User: The target is a DUF3024 domain-containing protein from Thiogranum longum, and the binder is a nanobody. Each chain is numbered sequentially from its first residue.
Target sequence: MNVSNLALQRAKRQLESFCVERSCPGDTLTCLLENDSLLLANNEQALVRLQLDGARWRIFWRRDKGQWEPWPHLPVCDDMQQVIEQLDQAPLHVHWSG
Starting nanobody sequence: QVQLQESGGGLVQPGGSLRLSCAASGRTSRITSMSWFRQAPGKEREFVATAAWNNDITFYADSVQGRFTVSRDNAKNTVYLQMNSLKPEDTAVYYCAIQLKGSPLGRYDYWGQGTQVTVSS

Predicted complex (target, then binder):
Amino acid sequence: MNVSNLALQRAKRQLESFCVERSCPGDTLTCLLENDSLLLANNEQALVRLQLDGARWRIFWRRDKGQWEPWPHLPVCDDMQQVIEQLDQAPLHVHWSG
Amino acid sequence: QVQLQESGGGLVQPGGSLRLSCAASGRTSRITSMSWFRQAPGKEREFVATAAWNNDITFYADSVQGRFTVSRDNAKNTVYLQMNSLKPEDTAVYYCAIQLKGSPLGRYDYWGQGTQVTVSS
Repeated sequence: MNVSNLALQRAKRQLESFCVERSCPGDTLTCLLENDSLLLANNEQALVRLQLDGARWRIFWRRDKGQWEPWPHLPVCDDMQQVIEQLDQAPLHVHWSG
Repeated sequence: QVQLQESGGGLVQPGGSLRLSCAASGRTSRITSMSWFRQAPGKEREFVATAAWNNDITFYADSVQGRFTVSRDNAKNTVYLQMNSLKPEDTAVYYCAIQLKGSPLGRYDYWGQGTQVTVSS
């Protein structure tokens, strides 16, 4: 069992707690694990990709043409708690294109 | 309770600029973000921009990216929307809204009454 797998599972649980706490009627946040990345989706539309790179997290967000771009402001975080602080202030419940 | 007051709307020609303000009063200590939305007649309300309260995080709808800038003044509990290179499709009632700490992400706890922006020749 490698350390990256344990770190991913721990981070996944933290993100799942965020999703449960922040979902509401009409905005169901979910977390999916894909290889070495976590996806955050609203109503099954992927909005954020979190990629583990060594001991740090890279944050990407989906734009209206489907492309992934680095998170504005703080695109690299030291742990999942920093990631959640970034996400907590974002309007994840609205479509980015308007 | 929080009260929100927008100001700065008006009539402007295409290519012009306006600066909107949204001042919050009341119990403002739990604000986590202040956001701008807009609604044109016959259309659904849409997100425009947001400013996080405790850091420099900002987000913009793609339709306004590069033309609009959101900023804040925490001492005045005020958020601003600088709108440049205005187009007729920017015509709408602009609303500010806030989220408080602990609210679900889909909930904006308080809304202003709106300010009209009209972009017309």
Structures and binding effects alike are inferred by computation here, not observed in experiments. Trial 1 makes three mutations in CDR3: P104E, R107W and Y108H. What happens?

Model: A predicted loss, so the starting sequence remains the working design. Before the change, P104 packs against the target's C24, R107 only grazes C24 and P25, and Y108 stacks on H93 and hydrogen-bonds to it. The variant has no reliable modelled placement. One plausible reason is that P104E puts a charge where a nonpolar contact was, but the three mutations can't be separated.

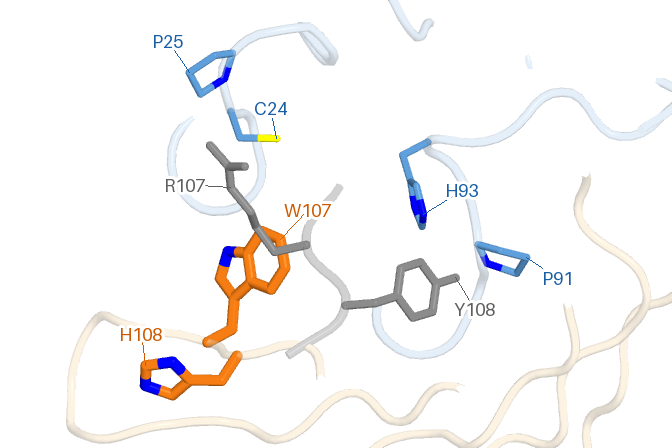
Close-up of R107W and Y108H laid onto the earlier design's pose, near target residues C24, P25, P91 and H93 (old side chains gray, new ones orange, target residues blue). Dashes in these pictures mark polar contacts in a single prediction; the text follows the consensus of the predictions, so the two can differ.

User: Trial 2 pairs I57F in CDR2 with Y108D in CDR3. How does it fare?

Model: The modelled interaction gets weaker, and neither mutation is kept. I57 sits against the target's H73, while Y108 packs on and hydrogen-bonds to H93. The new contacts can't be read with confidence. Y108D swaps an aromatic ring for a small acid, which may cost packing on H93, though I57F could also contribute.

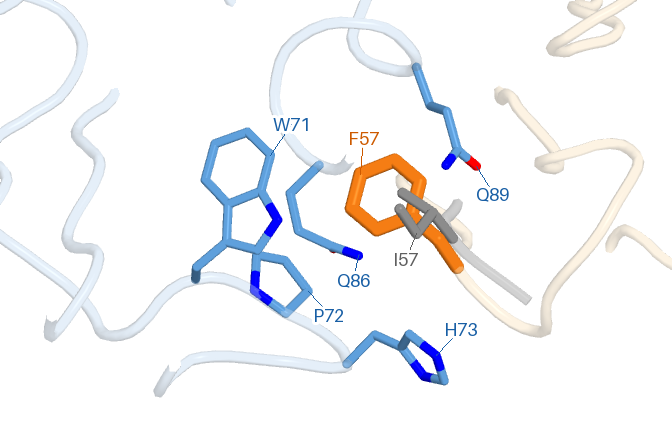
Close-up of I57F with target residues W71, P72, H73, Q86 and Q89.

User: In trial 3, Y108D comes with N55P, in CDR2. Does that change the picture?

Model: No, this too is a predicted loss, and the working design stands. N55 has only slight contact with the target's Q89, so there is little there to lose directly. Giving up the tyrosine ring at H93 again looks the likelier cost, but Y108D is never tried alone, and the variant's pose is uncertain.

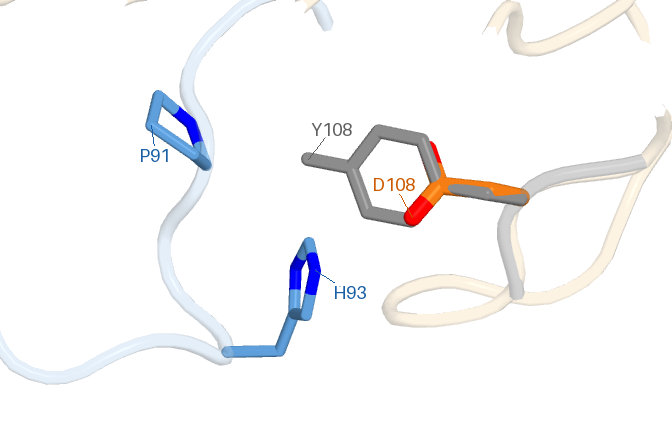
Close-up of Y108D laid onto the earlier design's pose, with target residues P91 and H93.

User: Trial 4 changes four positions: S33R in CDR1, A52V and F59I in CDR2, and R107S in CDR3. What is the result?

Model: It is expected to reduce affinity, and all four are dropped. F59 is the best-connected of these residues, lying among the target's W61, W71, P72, A90, P91 and W96. A52 packs on Q89, R107 grazes C24 and P25, and S33 has no steady contact. Isoleucine lacks the aromatic ring that suits such a pocket, a possible reason, but the model gives no dependable pose to confirm it.

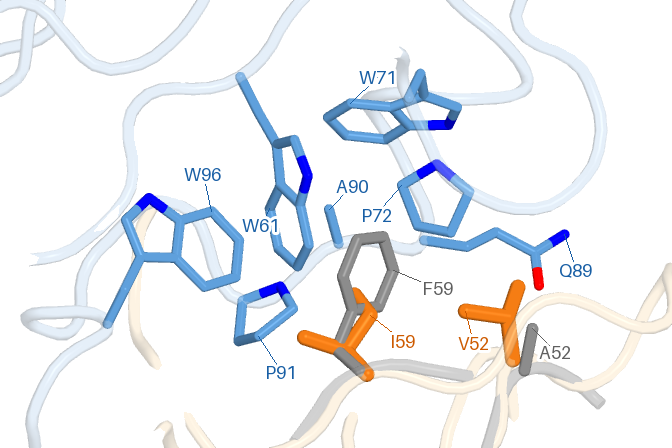
Close-up of F59I and A52V laid onto the earlier design's pose, with target residues W61, W71, P72, Q89, A90, P91 and W96.

User: Trial 5 makes L105P and R107H, both in CDR3. Better or worse?

Model: Worse, by prediction, and the working design is unchanged. L105 packs on the target's F18, R22 and L92, and its backbone hydrogen-bonds to R22 and H93. Proline has no backbone NH to offer, so L105P may disrupt that bonding. The variant's own contacts are too uncertain to check this, and R107H changes alongside it.

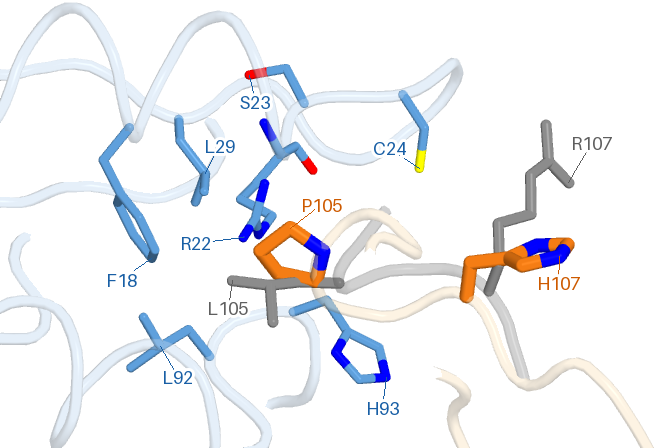
Close-up of L105P and R107H laid onto the earlier design's pose, with target residues F18, R22, S23, C24, L29, L92 and H93.

User: Trial 6 combines I57L in CDR2 with Q99R in CDR3. What does the model say?

Model: A predicted gain; both mutations enter the working design. L57 keeps the contact with the target's H73 and adds P72. Q99 hardly met H93, whereas R99 forms a salt bridge with D88 and its side chain hydrogen-bonds to D88's backbone, despite the like charge of R22 nearby. The new charge pairing probably helps, though the whole pose shifts and D62 loses its salt bridge with R63.

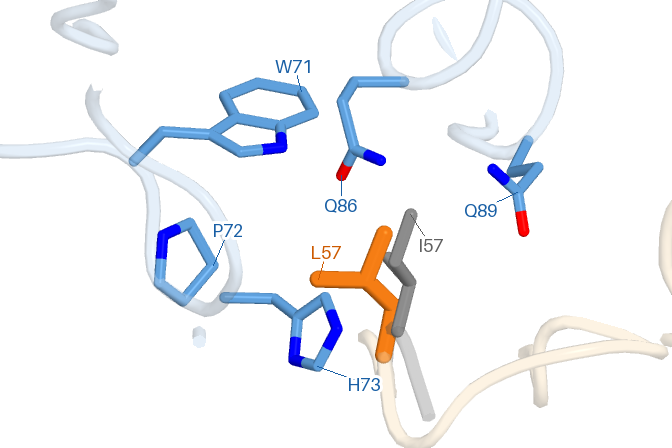
Close-up of I57L with target residues W71, P72, H73, Q86 and Q89.

User: Trial 7 tests R99N with S103E, both in CDR3. What follows?

Model: A large predicted loss, so R99 and S103 stay. R99 holds the salt bridge to the target's D88; S103 merely brushes R22. Asparagine is neutral and cannot replace that salt bridge, which is the likeliest reason, with S103E a possible contributor. The variant's pose is not trustworthy enough to show more.

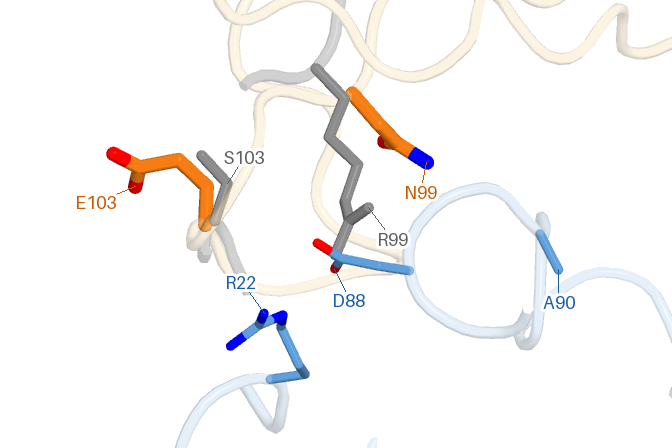
Close-up of R99N and S103E with target residues R22, D88 and A90.

User: Trial 8 brings T50V and N54T in CDR2 and S103N in CDR3. What is the outcome?

Model: The modelled interaction weakens, and the working design holds. Yet the contacts barely explain it. V50 packs on the target's P91 just as T50 did, N103 touches R22 as lightly as S103, and T54 loses only a faint contact with Q89. D62 even regains its salt bridge with R63, while losing a hydrogen bond to S97.

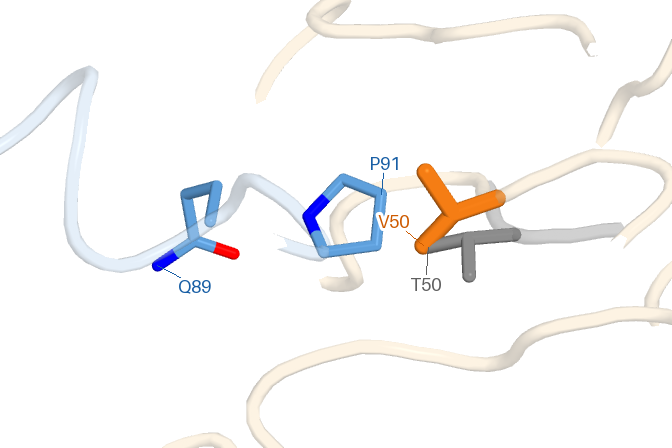
Close-up of T50V with target residues Q89 and P91.

User: Trial 9 makes A52G, N54I and D56G in CDR2, plus R107Y in CDR3. Where does that lead?

Model: To stronger predicted binding, and all four are carried forward. I54 now packs on E85 and Q89 in a target helix, with its backbone hydrogen-bonded to Q89; N54 barely reached Q89. G52 gives up most of A52's contact with Q89, G56 still only skims H73, and residue 107 touches nothing steadily before or after. Isoleucine's larger nonpolar surface may account for part of the gain, but the pose shifts and the mutations arrive together.

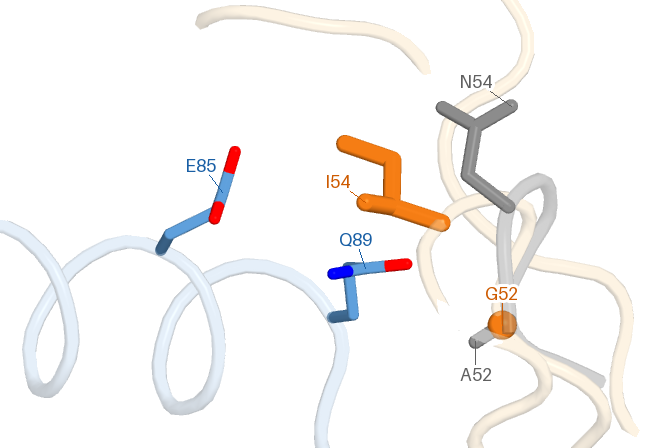
Close-up of N54I and A52G with target residues E85 and Q89.

User: Trial 10 puts T32Q in CDR1 and G52Y in CDR2. How does the prediction move?

Model: Sharply down, and both are rejected. T32 lightly touches the target's D88 and Q89, and G52 lightly touches Q89. Tyrosine is far bulkier than glycine, so crowding against the target is a reasonable suspicion. Without a confident pose, it remains one, and T32Q may share the blame.

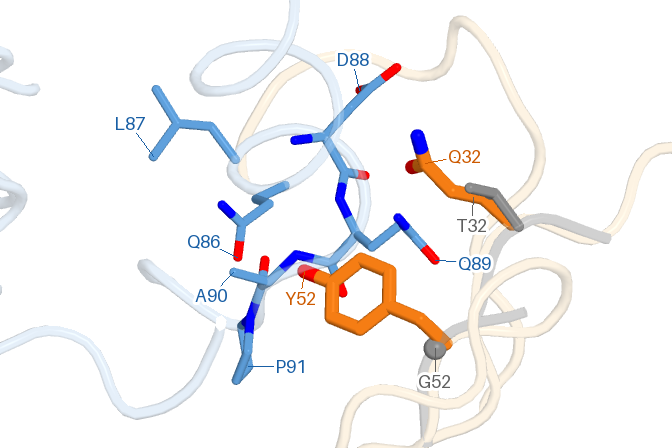
Close-up of G52Y and T32Q laid onto the earlier design's pose, with target residues Q86, L87, D88, Q89, A90 and P91.

User: Trial 11 changes R99Q and L105F, both in CDR3. What does that do?

Model: It brings a large predicted loss, and the working design is kept. F105 actually packs on more of the target than L105 did, reaching R22, D27, L29, N42, L92 and H93, though it leaves F18. Q99, however, only grazes R22, and the salt bridge to D88 is gone. Losing that charge pair is the likely cost, although the pose also shifts.

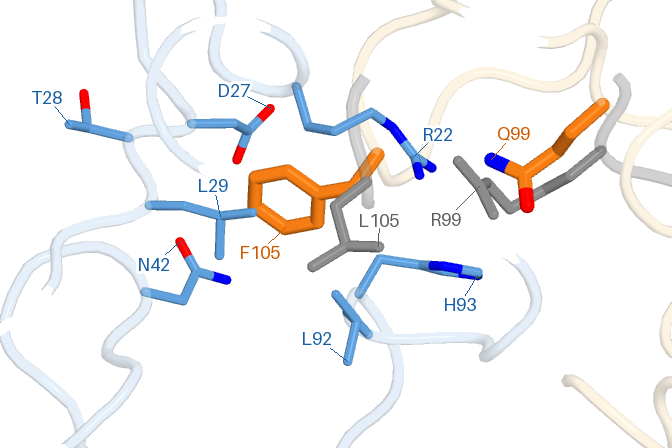
Close-up of L105F and R99Q with target residues R22, D27, T28, L29, N42, L92 and H93.

User: Trial 12 takes T32S in CDR1, G52S and F59D in CDR2, and L105Y in CDR3. And the verdict?

Model: Affinity is expected to fall heavily, so none is adopted. F59 packs among the target's W61, W71, P72, A90 and P91, and L105 against F18, L29 and H93; T32 and G52 have only light contacts. An acid at 59 is a poor match for a largely nonpolar pocket, a likely contributor. The model can't place the variant firmly, nor apportion the loss.

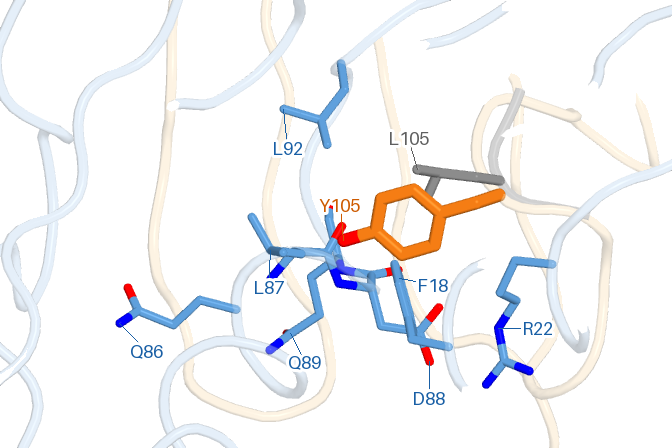
Close-up of L105Y laid onto the earlier design's pose, with target residues F18, R22, Q86, L87, D88, Q89 and L92.

User: Trial 13 makes T58A and F59V, neighbors in CDR2. What is predicted?

Model: Much weaker binding, and both originals remain. V59 still packs on the target's W61 and W71 but loses P72, A90 and P91. A58 loses both hydrogen bonds that T58 made to H73, one from its backbone and one from its side chain. Valine's smaller, non-aromatic side chain probably fills the pocket less well, with the lost T58 bonds a second candidate.

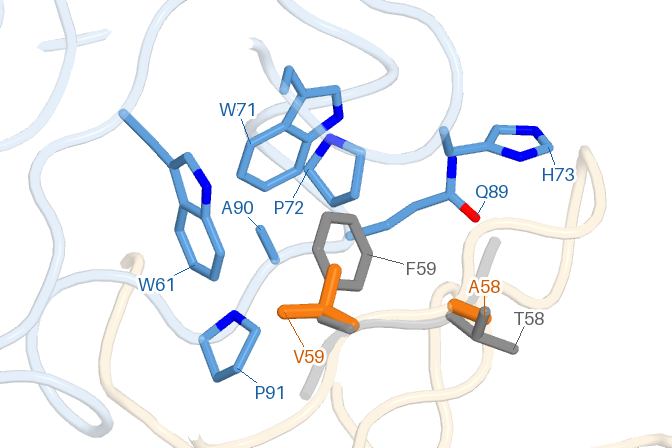
Close-up of F59V and T58A with target residues W61, W71, P72, H73, Q89, A90 and P91.

User: Trial 14 tries I54K in CDR2 and Y107H in CDR3. Which way does it go?

Model: Toward a predicted loss, leaving the working design as it was. K54 keeps the backbone hydrogen bond to the target's Q89 but no longer packs on E85 or Q89, and no salt bridge to E85 appears in its place. That lost nonpolar packing may be the reason. Residue 107 has no steady contact either way.

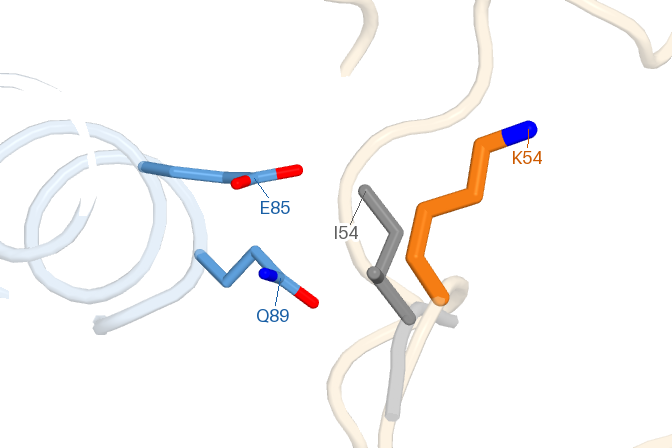
Close-up of I54K with target residues E85 and Q89.

User: Trial 15 pairs R30G in CDR1 with W53R in CDR2. What changes?

Model: The modelled interaction gets stronger, and both mutations are retained. Their own contacts don't say why: residue 30 has none that is steady, and R53 keeps the same backbone hydrogen bond to the target's Q89 that W53 made. Elsewhere, S33's side chain gains a hydrogen bond to Q89's backbone and L105 adds packing on D88 and L92, while T58 loses its backbone bond to H73.

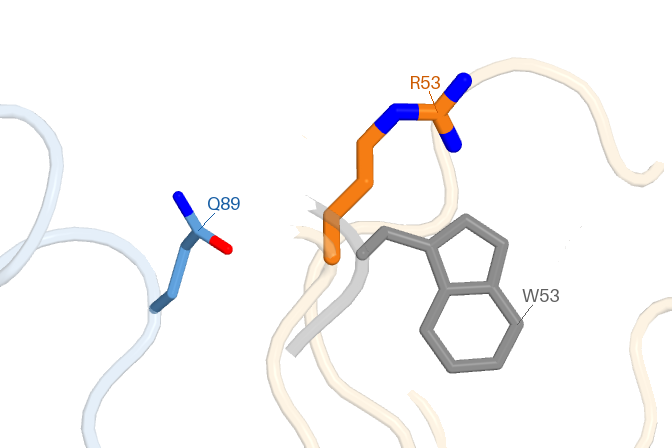
Close-up of W53R with target residue Q89.

User: Trial 16 makes S33N in CDR1 with G56S and L57I in CDR2. What is the effect?

Model: A predicted gain, and all three join the working design. N33 keeps the side-chain hydrogen bond to the backbone of the target's Q89 and adds packing on P91, perhaps because asparagine is longer than serine. I57 packs on H73 and Q89 exactly as L57 did, and S56 has no steady contact. The pose shifts too, with F47, T50 and F59 all leaving P91, so the credit stays shared.

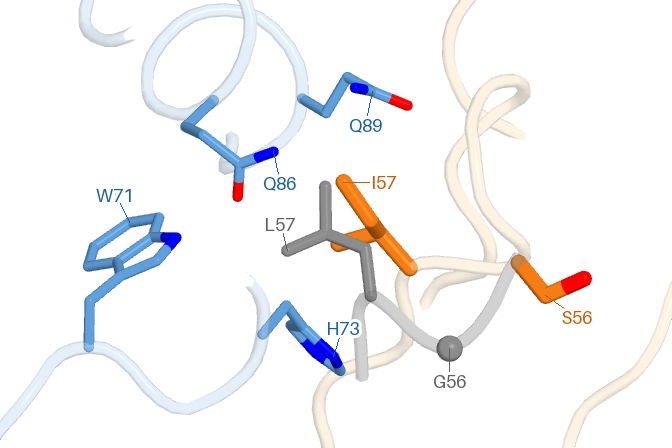
Close-up of L57I and G56S with target residues W71, H73, Q86 and Q89.

User: Which design is best overall?

Model: The one produced by trial 16, with a large predicted gain over the start and a confident modelled interface. It carries R30G, S33N, A52G, W53R, N54I, D56S, Q99R and R107Y; position 57 is back to its original isoleucine.
Final nanobody sequence: QVQLQESGGGLVQPGGSLRLSCAASGRTSGITNMSWFRQAPGKEREFVATAGRINSITFYADSVQGRFTVSRDNAKNTVYLQMNSLKPEDTAVYYCAIRLKGSPLGYYDYWGQGTQVTVSS

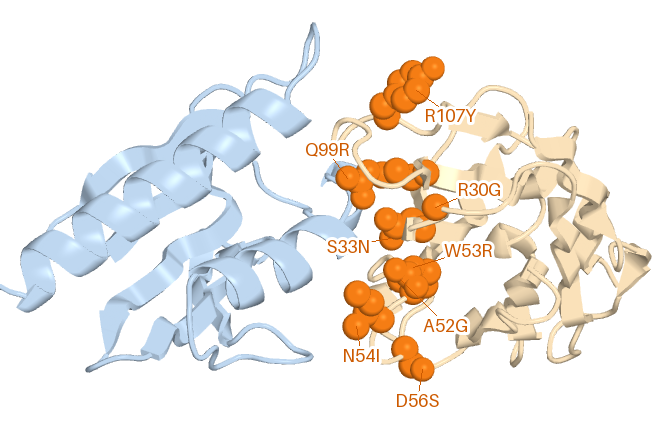
The whole final complex, with the target in pale blue, the binder in pale orange and the side chains that differ from the start as orange spheres.

User: So what does this target want from a binder?

Model: The predictions favor an aromatic side chain at F59, set among the target's W61, W71 and P72: isoleucine, valine and aspartate all appear in losing trials. They favor a positive charge at 99 to pair with D88, since both neutral replacements for R99 come with large losses. At 105 they favor leucine, which packs on F18, L29 and L92; proline, phenylalanine and tyrosine all fare worse in combination.

Along the helix holding E85 and Q89, a nonpolar I54 looks better than lysine or threonine, and N33 suits Q89's backbone and P91. Position 57 accepts isoleucine or leucine against H73. Y108 is best left as tyrosine beside H93, and P104 as proline near C24.

What to avoid, by the same predictions, is acid at 59 or 108, loss of the charge at 99, and bulk at 52, where glycine is kept. Most of these lessons come from mutations made together, so they are leads rather than isolated effects. Residue 107 makes little contact, and its changes teach little.